# Shaping a minibinder against a YdhG-like domain-containing protein

The starting design was a 72-residue minibinder with three helices, the first of which lay across strands and loops of its target, a YdhG-like domain-containing protein.

Target sequence: MAENKTQPTDSSVENFLDAATPARRREDGKALDAIFREVTGADPVMWGSSIVGYGSYRYVSPANPRTRGDWMKTGFSPRKAQLSIYGLKDLPEGAALLPQLGAYTEGAGCVYVKTLDDIDLDVLRRLVAIAWSRGDDPA

Starting design: SEEEEQLAQLILILMEEMIGEFENNAKDKDVSKEEREEYKKYLAEGKALYKRFLKEGVDEEAYQELDARGYQ

A model of the two together, with the target as the first chain:
């Protein structure tokens, strides 16, 4: 099986999470990894330099359909300003549940959270399970 | 090669996510006004870079430099 050179091993994820700053972001990143592993039953891989992702599906960009390829079903990135969490609102069921999450902001496909203390982790687990259930985008 | 095309498409997807993050950060009242203005510049740069990548092909180094601004 050919190895994707941009998707490093699980140990690469561990090193990335250990290096996250500040300490609160590192703690939240590790807690998210534990939650995502528990819900998905999968080990993460790195997507690009800074995104921890779980699973894979065939993505087609709604805005630019020529942009398409393998993408993670769900995942997160511990960024300087906040946690970025991916996939939670992609399916209608996830979008409907999202308002129960707590304090967040959002972009087109991403949810942004300042601290895990501001959200309901049981709602987060349900959102991750919904994201995990997704299939490929249509051609 | 197929691996090169897969990497190019991954970078385009990552650019879409980066653009969304910069847009969110540009209106984030928890950061200083000066930081929001910097994110507005990064947002404009990201959009222009994405259009260039679609037309001329991806530049992994340019993507990496812009992505690093999410950690500064």
């Amino acid at each position: 099986m050919a190895e994707n050179k941009t998707q490093p091993t699980d140990s690469s994820v561990e090193n990335f999470l250990d290096a996250a700053t500040p300490a609160r972001r590192r703690e939240d990143g590790k807690a998210l990894d534990a939650i995502f592993r528990e819900v998905t039953g999968a080990d993460p891989v790195m997507w690009g330099s800074s995104i921890v992702g779980y699973g894979s599906y065939r993505y087609v960009s709604p805005a630019n359909p020529r942009t398409r390829g393998d993408w993670m079903k769900t995942g997160f990135s511990p960024r300087k300003a906040q946690l970025s969490i991916y996939g939670l609102k992609d399916l209608p069921e996830g979008a409907a549940l999202l308002p129960q999450l707590g304090a967040y902001t959002e972009g087109a496909g991403c949810v942004y959270v300042k601290t895990l203390d501001d959200i309901d982790l049981d709602v987060l687990r349900r959102l991750v399970a919904i994201a995990w259930s997704r299939g490929d985008d249509p051609a | 090669s197929e691996e090169e095309e897969q990497l190019a498409q991954l970078i385009l997807i990552l650019m879409e996510e980066m653009i969304g993050e910069f847009e969110n950060n540009a209106k984030d009242k928890d950061v200083s006004k000066e930081e929001r203005e910097e994110y507005k510049k990064y947002l404009a740069e990201g959009k222009a870079l994405y259009k260039r990548f679609l037309k001329e092909g991806v530049d992994e180094e340019a993507y990496q430099e812009l992505d690093a601004r999410g950690y500064q």

Every structure and binding outcome described here was predicted by computation, and none came from an experiment.

Along the binder's first helix, Leu10, Ile13, Leu14 and Glu17 gathered around target Trp71, while Gly20, Glu21 and Asn24 met target Tyr112. The following loop reached target Lys114. The second helix touched target Asn64 and Thr67, and the third lay against target Ser50, Arg79 and Lys80.

Each design below was made from, and compared with, the best one up to that point, called the incumbent.

## 1. Glutamate 16 to alanine and aspartate 30 to glutamate

Binder Glu16, in the first helix, hydrogen-bonded to target Tyr59 and Ser61, while the loop residue Asp30 rested on target Lys114. Together, the substitutions were expected to hurt binding badly.

No reliable binding arrangement emerged. Alanine cannot make glutamate's side-chain hydrogen bonds, a plausible cause, although neither substitution was tested alone.

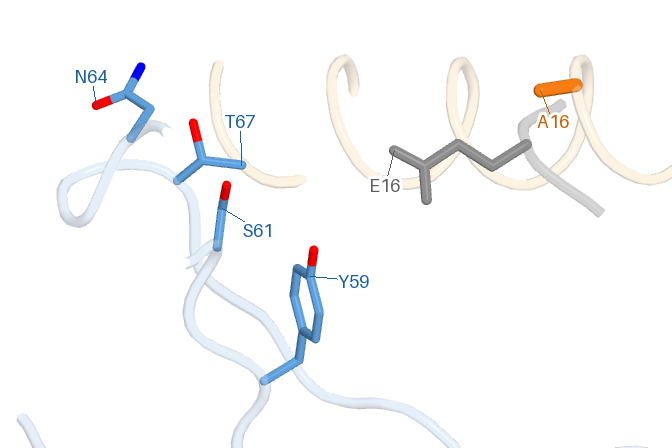
Glutamate 16 to alanine, with the old side chain in gray, the new one in orange, and target Tyr59, Ser61, Asn64 and Thr67 in blue. Here and below, any dashes link polar atoms that lie close in one sampled model; some don't hold up in repeat predictions, and the text doesn't count them.

## 2. Isoleucine 13 to arginine and aspartate 28 to lysine

In the binder's first helix, Ile13 nestled against target Tyr59, Gly69 and Trp71, and in its loop, Asp28 formed a salt bridge with target Lys114. This pair was expected to hurt severely.

Arg13 retained the aromatic neighbors but lost Gly69, and Lys28 only grazed target Gln82. The binder shifted, losing hydrogen bonds to target Thr105 and Tyr112. Both a charge in a hydrophobic site and a charge reversal beside Lys114 could have contributed.

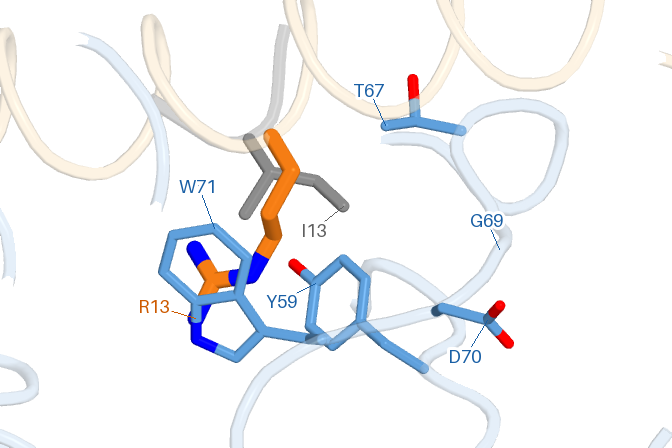
Isoleucine 13 to arginine, with target Tyr59, Gly69 and Trp71.

## 3. Valine 31 to leucine

Val31, in the binder's loop, had no lasting contact with the target. Leucine was expected to help, and this design became the incumbent.

Leu31 brushed target Ala81 and Lys114. Elsewhere, binder Asp67 gained a hydrogen bond to target Ser50, and binder Tyr71 reached target Phe16. The longer side chain may have settled the loop, though its light contacts hardly explained the gain alone.

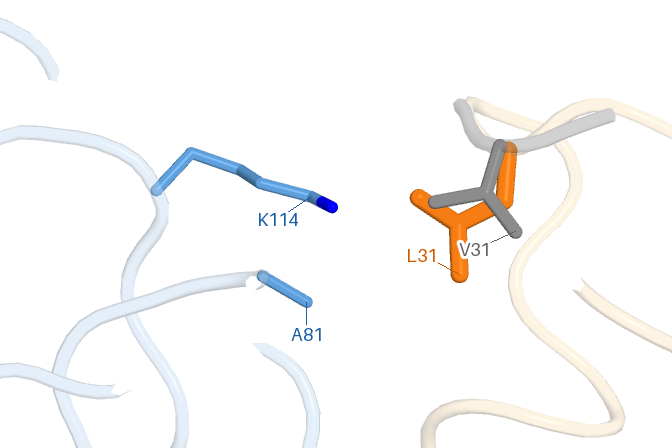
Valine 31 to leucine, beside target Ala81 and Lys114.

## 4. Asparagine 24 to leucine

Binder Asn24, late in the first helix, hydrogen-bonded to target Thr105 and leaned on Tyr112. The substitution was expected to hurt a great deal.

Leu24 still touched Tyr112, but the Thr105 bond disappeared, as did the bond from the backbone of binder Gly20 to Tyr112. Leucine is similar in size but has no polar group, which suggested that the amide anchored this end of the helix.

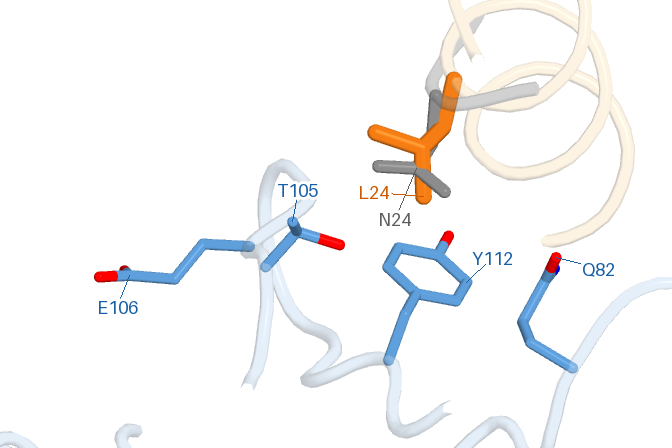
Asparagine 24 to leucine, with target Gln82, Thr105 and Tyr112.

## 5. Leucine 54 to methionine

From the binder's second helix, Leu54 just reached target Thr67. Methionine was expected to make little difference, so the incumbent stayed.

Met54 lay against target Arg66. Exchanging one peripheral loop contact for another apparently offered no advantage.

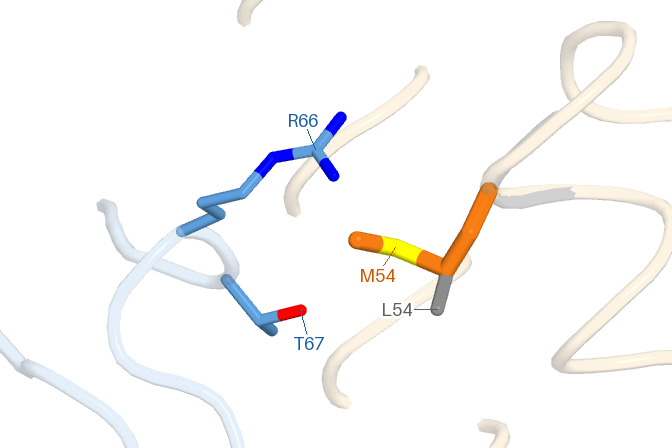
Leucine 54 to methionine, near target Arg66 and Thr67.

## 6. Glutamate 17 to histidine

Binder Glu17 sat against Trp71 and Tyr86 on the target's strands. Histidine was expected neither to help nor to hurt, and was not kept.

His17 touched the same two rings. Among the changes elsewhere, binder Asp30 gained a salt bridge with target Lys114, while binder Asp67 lost its bonds to target Ser50 and Arg79. Gains and losses may have canceled.

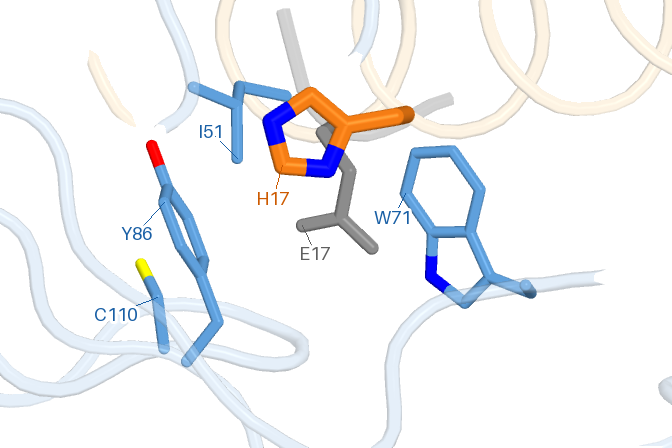
Glutamate 17 to histidine, with target Ile51, Trp71 and Tyr86.

## 7. Glutamate 21 to leucine

In the first helix, binder Glu21 lay along target Arg79, forming a salt bridge, and its backbone hydrogen-bonded to target Tyr112. Predicted binding hardly moved with leucine, and the incumbent remained.

Leu21 gave up the salt bridge but preserved the packing and the backbone bond, while contacts elsewhere rearranged. Covering the long arginine side chain may have mattered more than pairing with its charge.

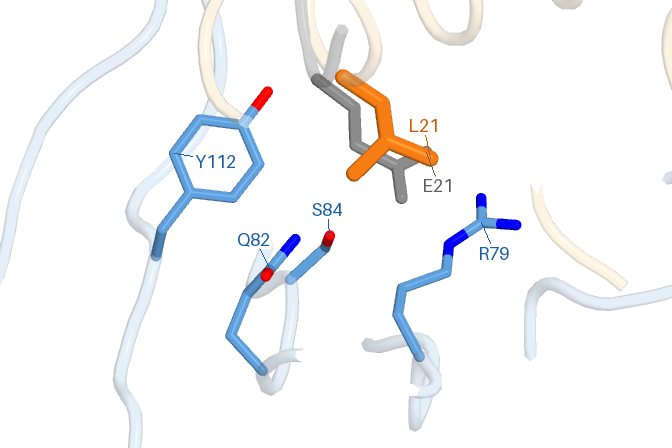
Glutamate 21 to leucine, with target Arg79, Ser84 and Tyr112.

## 8. Glutamate 17 to tyrosine and tyrosine 71 to glutamate

Binder Glu17 touched target Trp71 and Tyr86, while the binder's own Tyr71, in the third helix, touched target Phe16 and Ser50. The combination was expected to help, and both substitutions joined Leu31 in the new incumbent.

Tyr17 kept both aromatic partners, hydrogen-bonded to Trp71 and reached target Gly109. Glu71 lay against target Arg79 and Lys80, forming a salt bridge with the former and a hydrogen bond to the latter's backbone, although binder Asp67 and Gly70 lost hydrogen bonds. Fuller aromatic packing, better charge matching or both could have explained the gain.

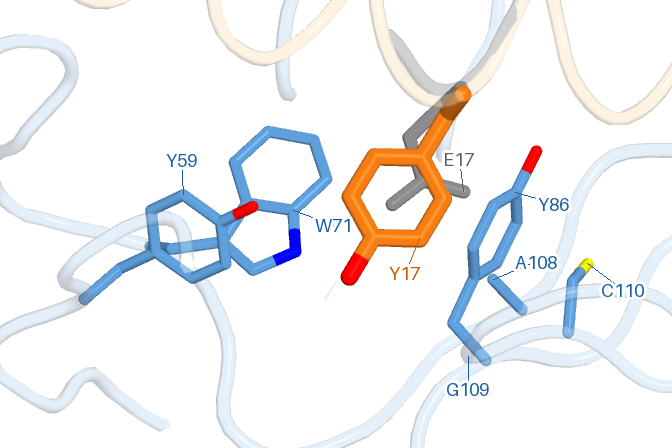
Glutamate 17 to tyrosine, with target Trp71, Tyr86 and Gly109.

## 9. Isoleucine 13 to tyrosine and glutamate 21 to leucine

Binder Ile13 occupied the site formed by target Tyr59, Gly69 and Trp71, and binder Glu21 engaged target Arg79 and Tyr112. Changing both was expected to hurt greatly.

The binder could not be placed with confidence. Since Leu21 had been tolerated in the previous incumbent, suspicion fell on Tyr13, whose ring may have been too large.

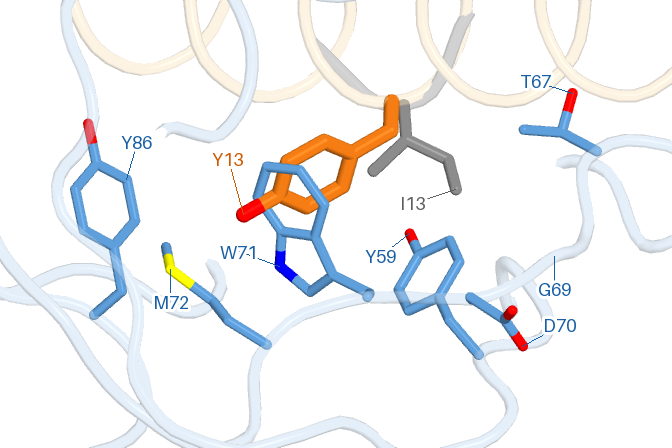
Isoleucine 13 to tyrosine, overlaid on the earlier design's pose, with target Tyr59, Gly69 and Trp71.

## 10. Leucine 10 to threonine and leucine 12 to glutamine

In the binder's first helix, Leu10 contacted target Asn4, Trp47 and Trp71, while Leu12 skimmed target Thr67. The prediction was that these substitutions would hurt badly.

Thr10 touched target Thr6 and Trp71 but not Trp47, and Gln12 hydrogen-bonded to target Ser61 and Thr67. The binder moved, and its Gln9 and Glu16 lost their hydrogen bonds. The new polar contacts apparently could not repay the loss of those bonds and of hydrophobic packing.

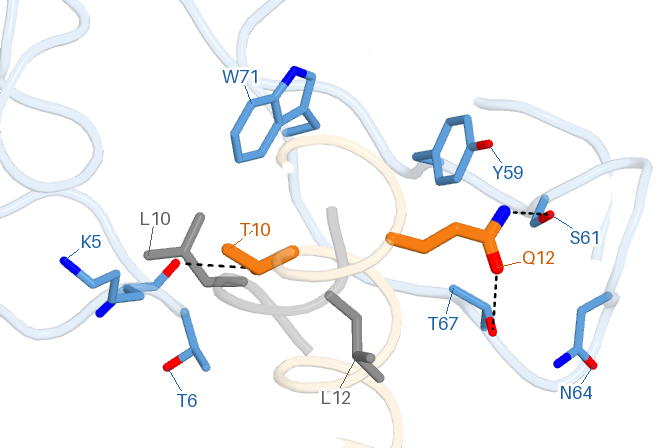
Leucine 10 to threonine and leucine 12 to glutamine, with target Thr6, Ser61, Thr67 and Trp71.

## 11. Leucine 54 to proline

In this incumbent, binder Leu54 rested on target Asn64. Proline was expected to leave binding much as it was, and was not adopted.

Pro54 made no persistent target contact, while binder Tyr50 gained a hydrogen bond to Asn64. Proline usually strains a helix, but no penalty showed here, and the leucine's contact seemed dispensable.

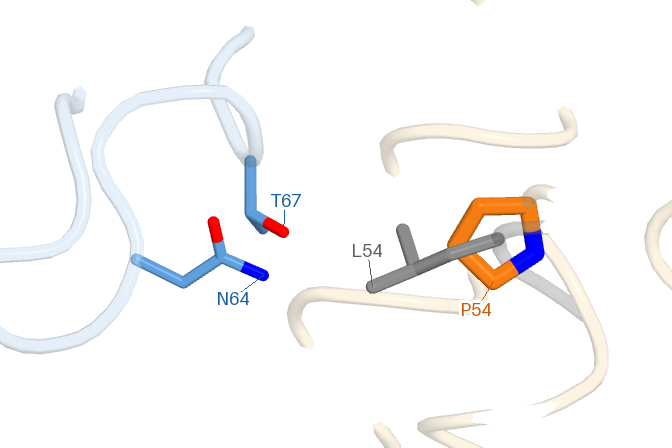
Leucine 54 to proline, near target Asn64 and Thr67.

## 12. Glutamate 21 to valine

Binder Glu21 lay against target Arg79 and Tyr112, with a salt bridge to one and a backbone hydrogen bond to the other. Valine was expected to hurt.

Val21 kept only the backbone bond, and binder Glu71 no longer packed against target Lys80. Unlike the leucine tolerated earlier, valine was probably too short to cover Arg79.

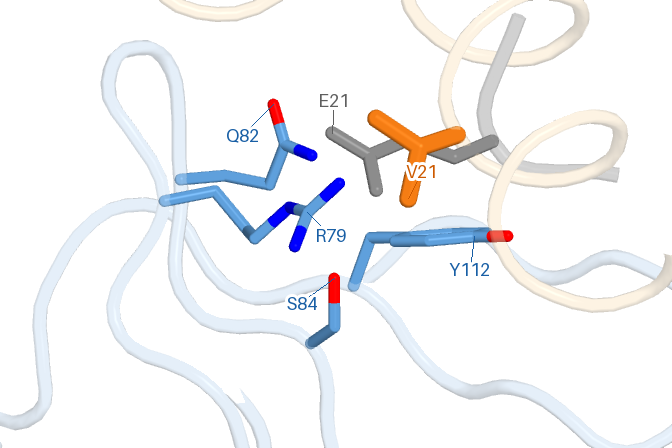
Glutamate 21 to valine, with target Arg79, Ser84 and Tyr112.

## 13. Aspartate 30 to tyrosine

The binder's loop residue Asp30 leaned on target Lys114. No real change in binding was expected from tyrosine, and the incumbent stood.

Tyr30 touched the same lysine, while binder Leu54 lost contact with target Asn64. The ring found no additional partner, which may be why its bulk added nothing.

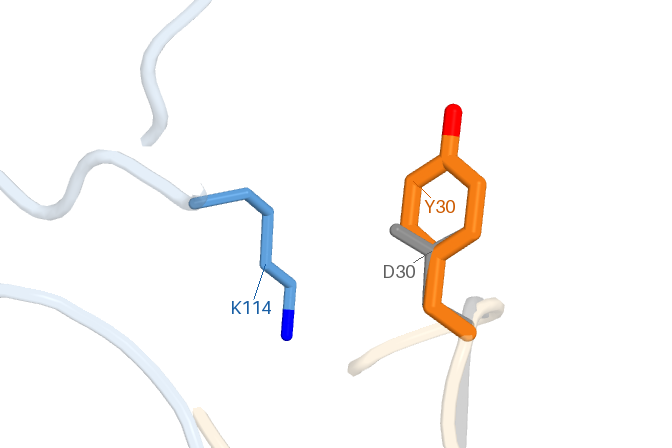
Aspartate 30 to tyrosine, beside target Lys114.

## 14. Tyrosine 50 to histidine

Binder Tyr50, in the second helix, hydrogen-bonded to target Thr67. With histidine, the design was expected to bind about as well as the incumbent, which stayed in place.

His50 lost that bond and only grazed target Asn64, which binder Leu54 no longer contacted. These second-helix contacts seemed to contribute little.

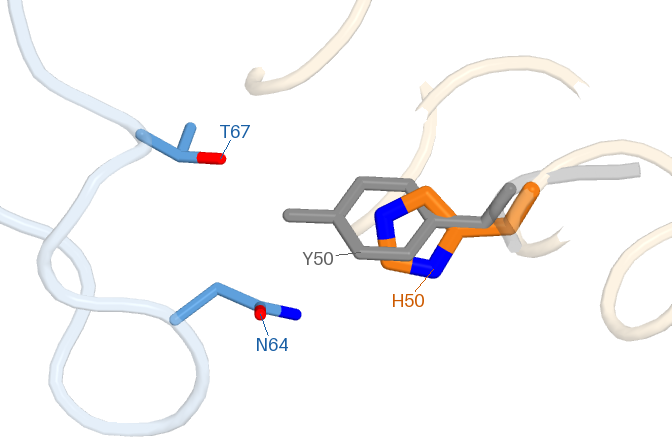
Tyrosine 50 to histidine, near target Asn64 and Thr67.

## 15. Leucine 54 to phenylalanine

Binder Leu54 lay against Asn64 in a target loop. Phenylalanine was expected to hurt severely.

The model gave no dependable complex, so contacts could not explain the result. Because methionine and proline had been tolerated, the large, rigid ring may have crowded either the target loop or the binder's own helices.

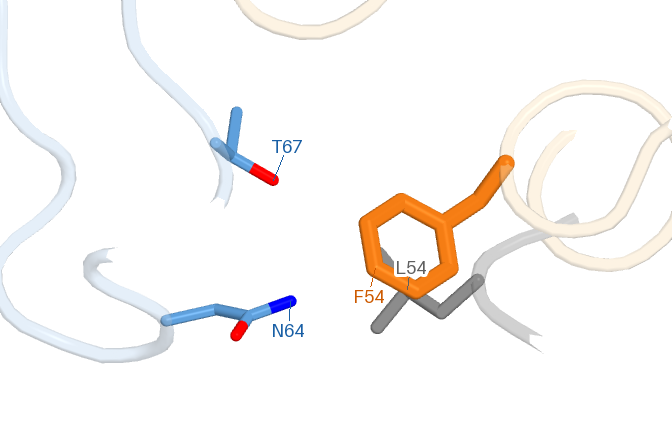
Leucine 54 to phenylalanine, overlaid on the earlier design's pose, with target Asn64 and Thr67.

## 16. Isoleucine 13 to tryptophan and glutamate 21 to glutamine

Binder Ile13 fitted against target Tyr59, Gly69 and Trp71, while binder Glu21 paired with target Arg79 and touched Tyr112. These substitutions were expected to hurt by a wide margin.

Trp13 met both rings but lost Gly69, and Gln21 exchanged the salt bridge for hydrogen bonds to target Arg79 and Ser84. Binder Gln9 and Tyr50 lost hydrogen bonds. As Gln21 still covered Arg79, tryptophan's bulk was the likelier cause, though it was not isolated.

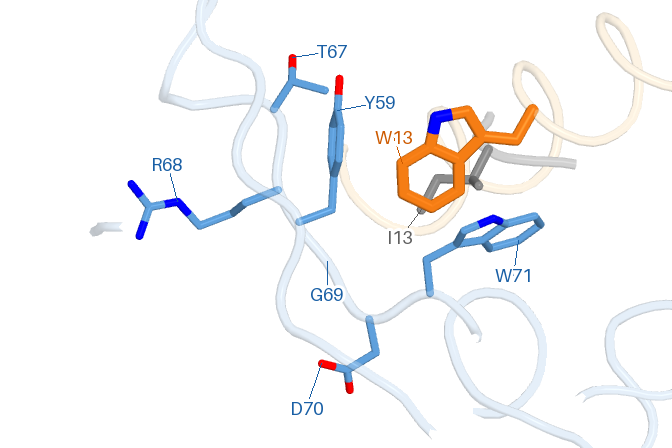
Isoleucine 13 to tryptophan, with target Tyr59, Arg68, Gly69 and Trp71.

## 17. Isoleucine 13 to glutamate

Here only binder Ile13, between target Tyr59, Gly69 and Trp71, was replaced. Glutamate was expected to hurt greatly.

No trustworthy placement of the binder was found. Burying a carboxylate against aromatic rings, near target Asp70, was probably costly. Together with the other variants at this position, the result pointed to a site suited to a compact, nonpolar side chain.

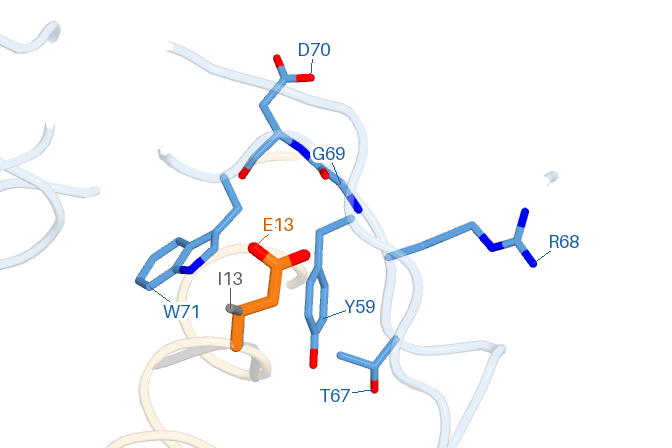
Isoleucine 13 to glutamate, overlaid on the earlier design's pose, with target Tyr59, Gly69, Asp70 and Trp71.

## The final design and what the target wants

Design 8 was the best overall and was predicted to bind far better than the start, with a confidently modelled interface. It carried valine 31 to leucine, glutamate 17 to tyrosine and tyrosine 71 to glutamate.

Final design: SEEEEQLAQLILILMEYMIGEFENNAKDKDLSKEEREEYKKYLAEGKALYKRFLKEGVDEEAYQELDARGEQ

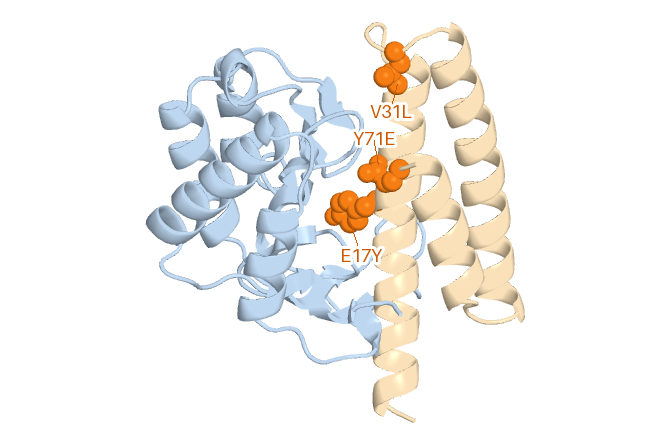
The final complex, with the target in pale blue, the binder in pale orange and the side chains that differ from the start as orange spheres.

The predictions favored an interface carried by the binder's first helix. The clearest preferences were for compact, hydrophobic Ile13 against target Tyr59 and Trp71, and for polar Asn24 bonded to target Thr105. Paired substitutions also suggested keeping Leu10 on the target's tryptophans and Glu16 bonded to target Tyr59 and Ser61. Binder position 21 suited a side chain long enough to cover target Arg79, such as glutamate or leucine.

They also favored leucine at binder position 31 and, as a pair, tyrosine at 17 with glutamate at 71, the latter facing target Arg79 and Lys80. Binder positions 30, 50 and 54 allowed some variation without gain. The predictions argued against charge, and probably large rings, at 13, a short side chain at 21, a nonpolar replacement at 24, and phenylalanine at 54.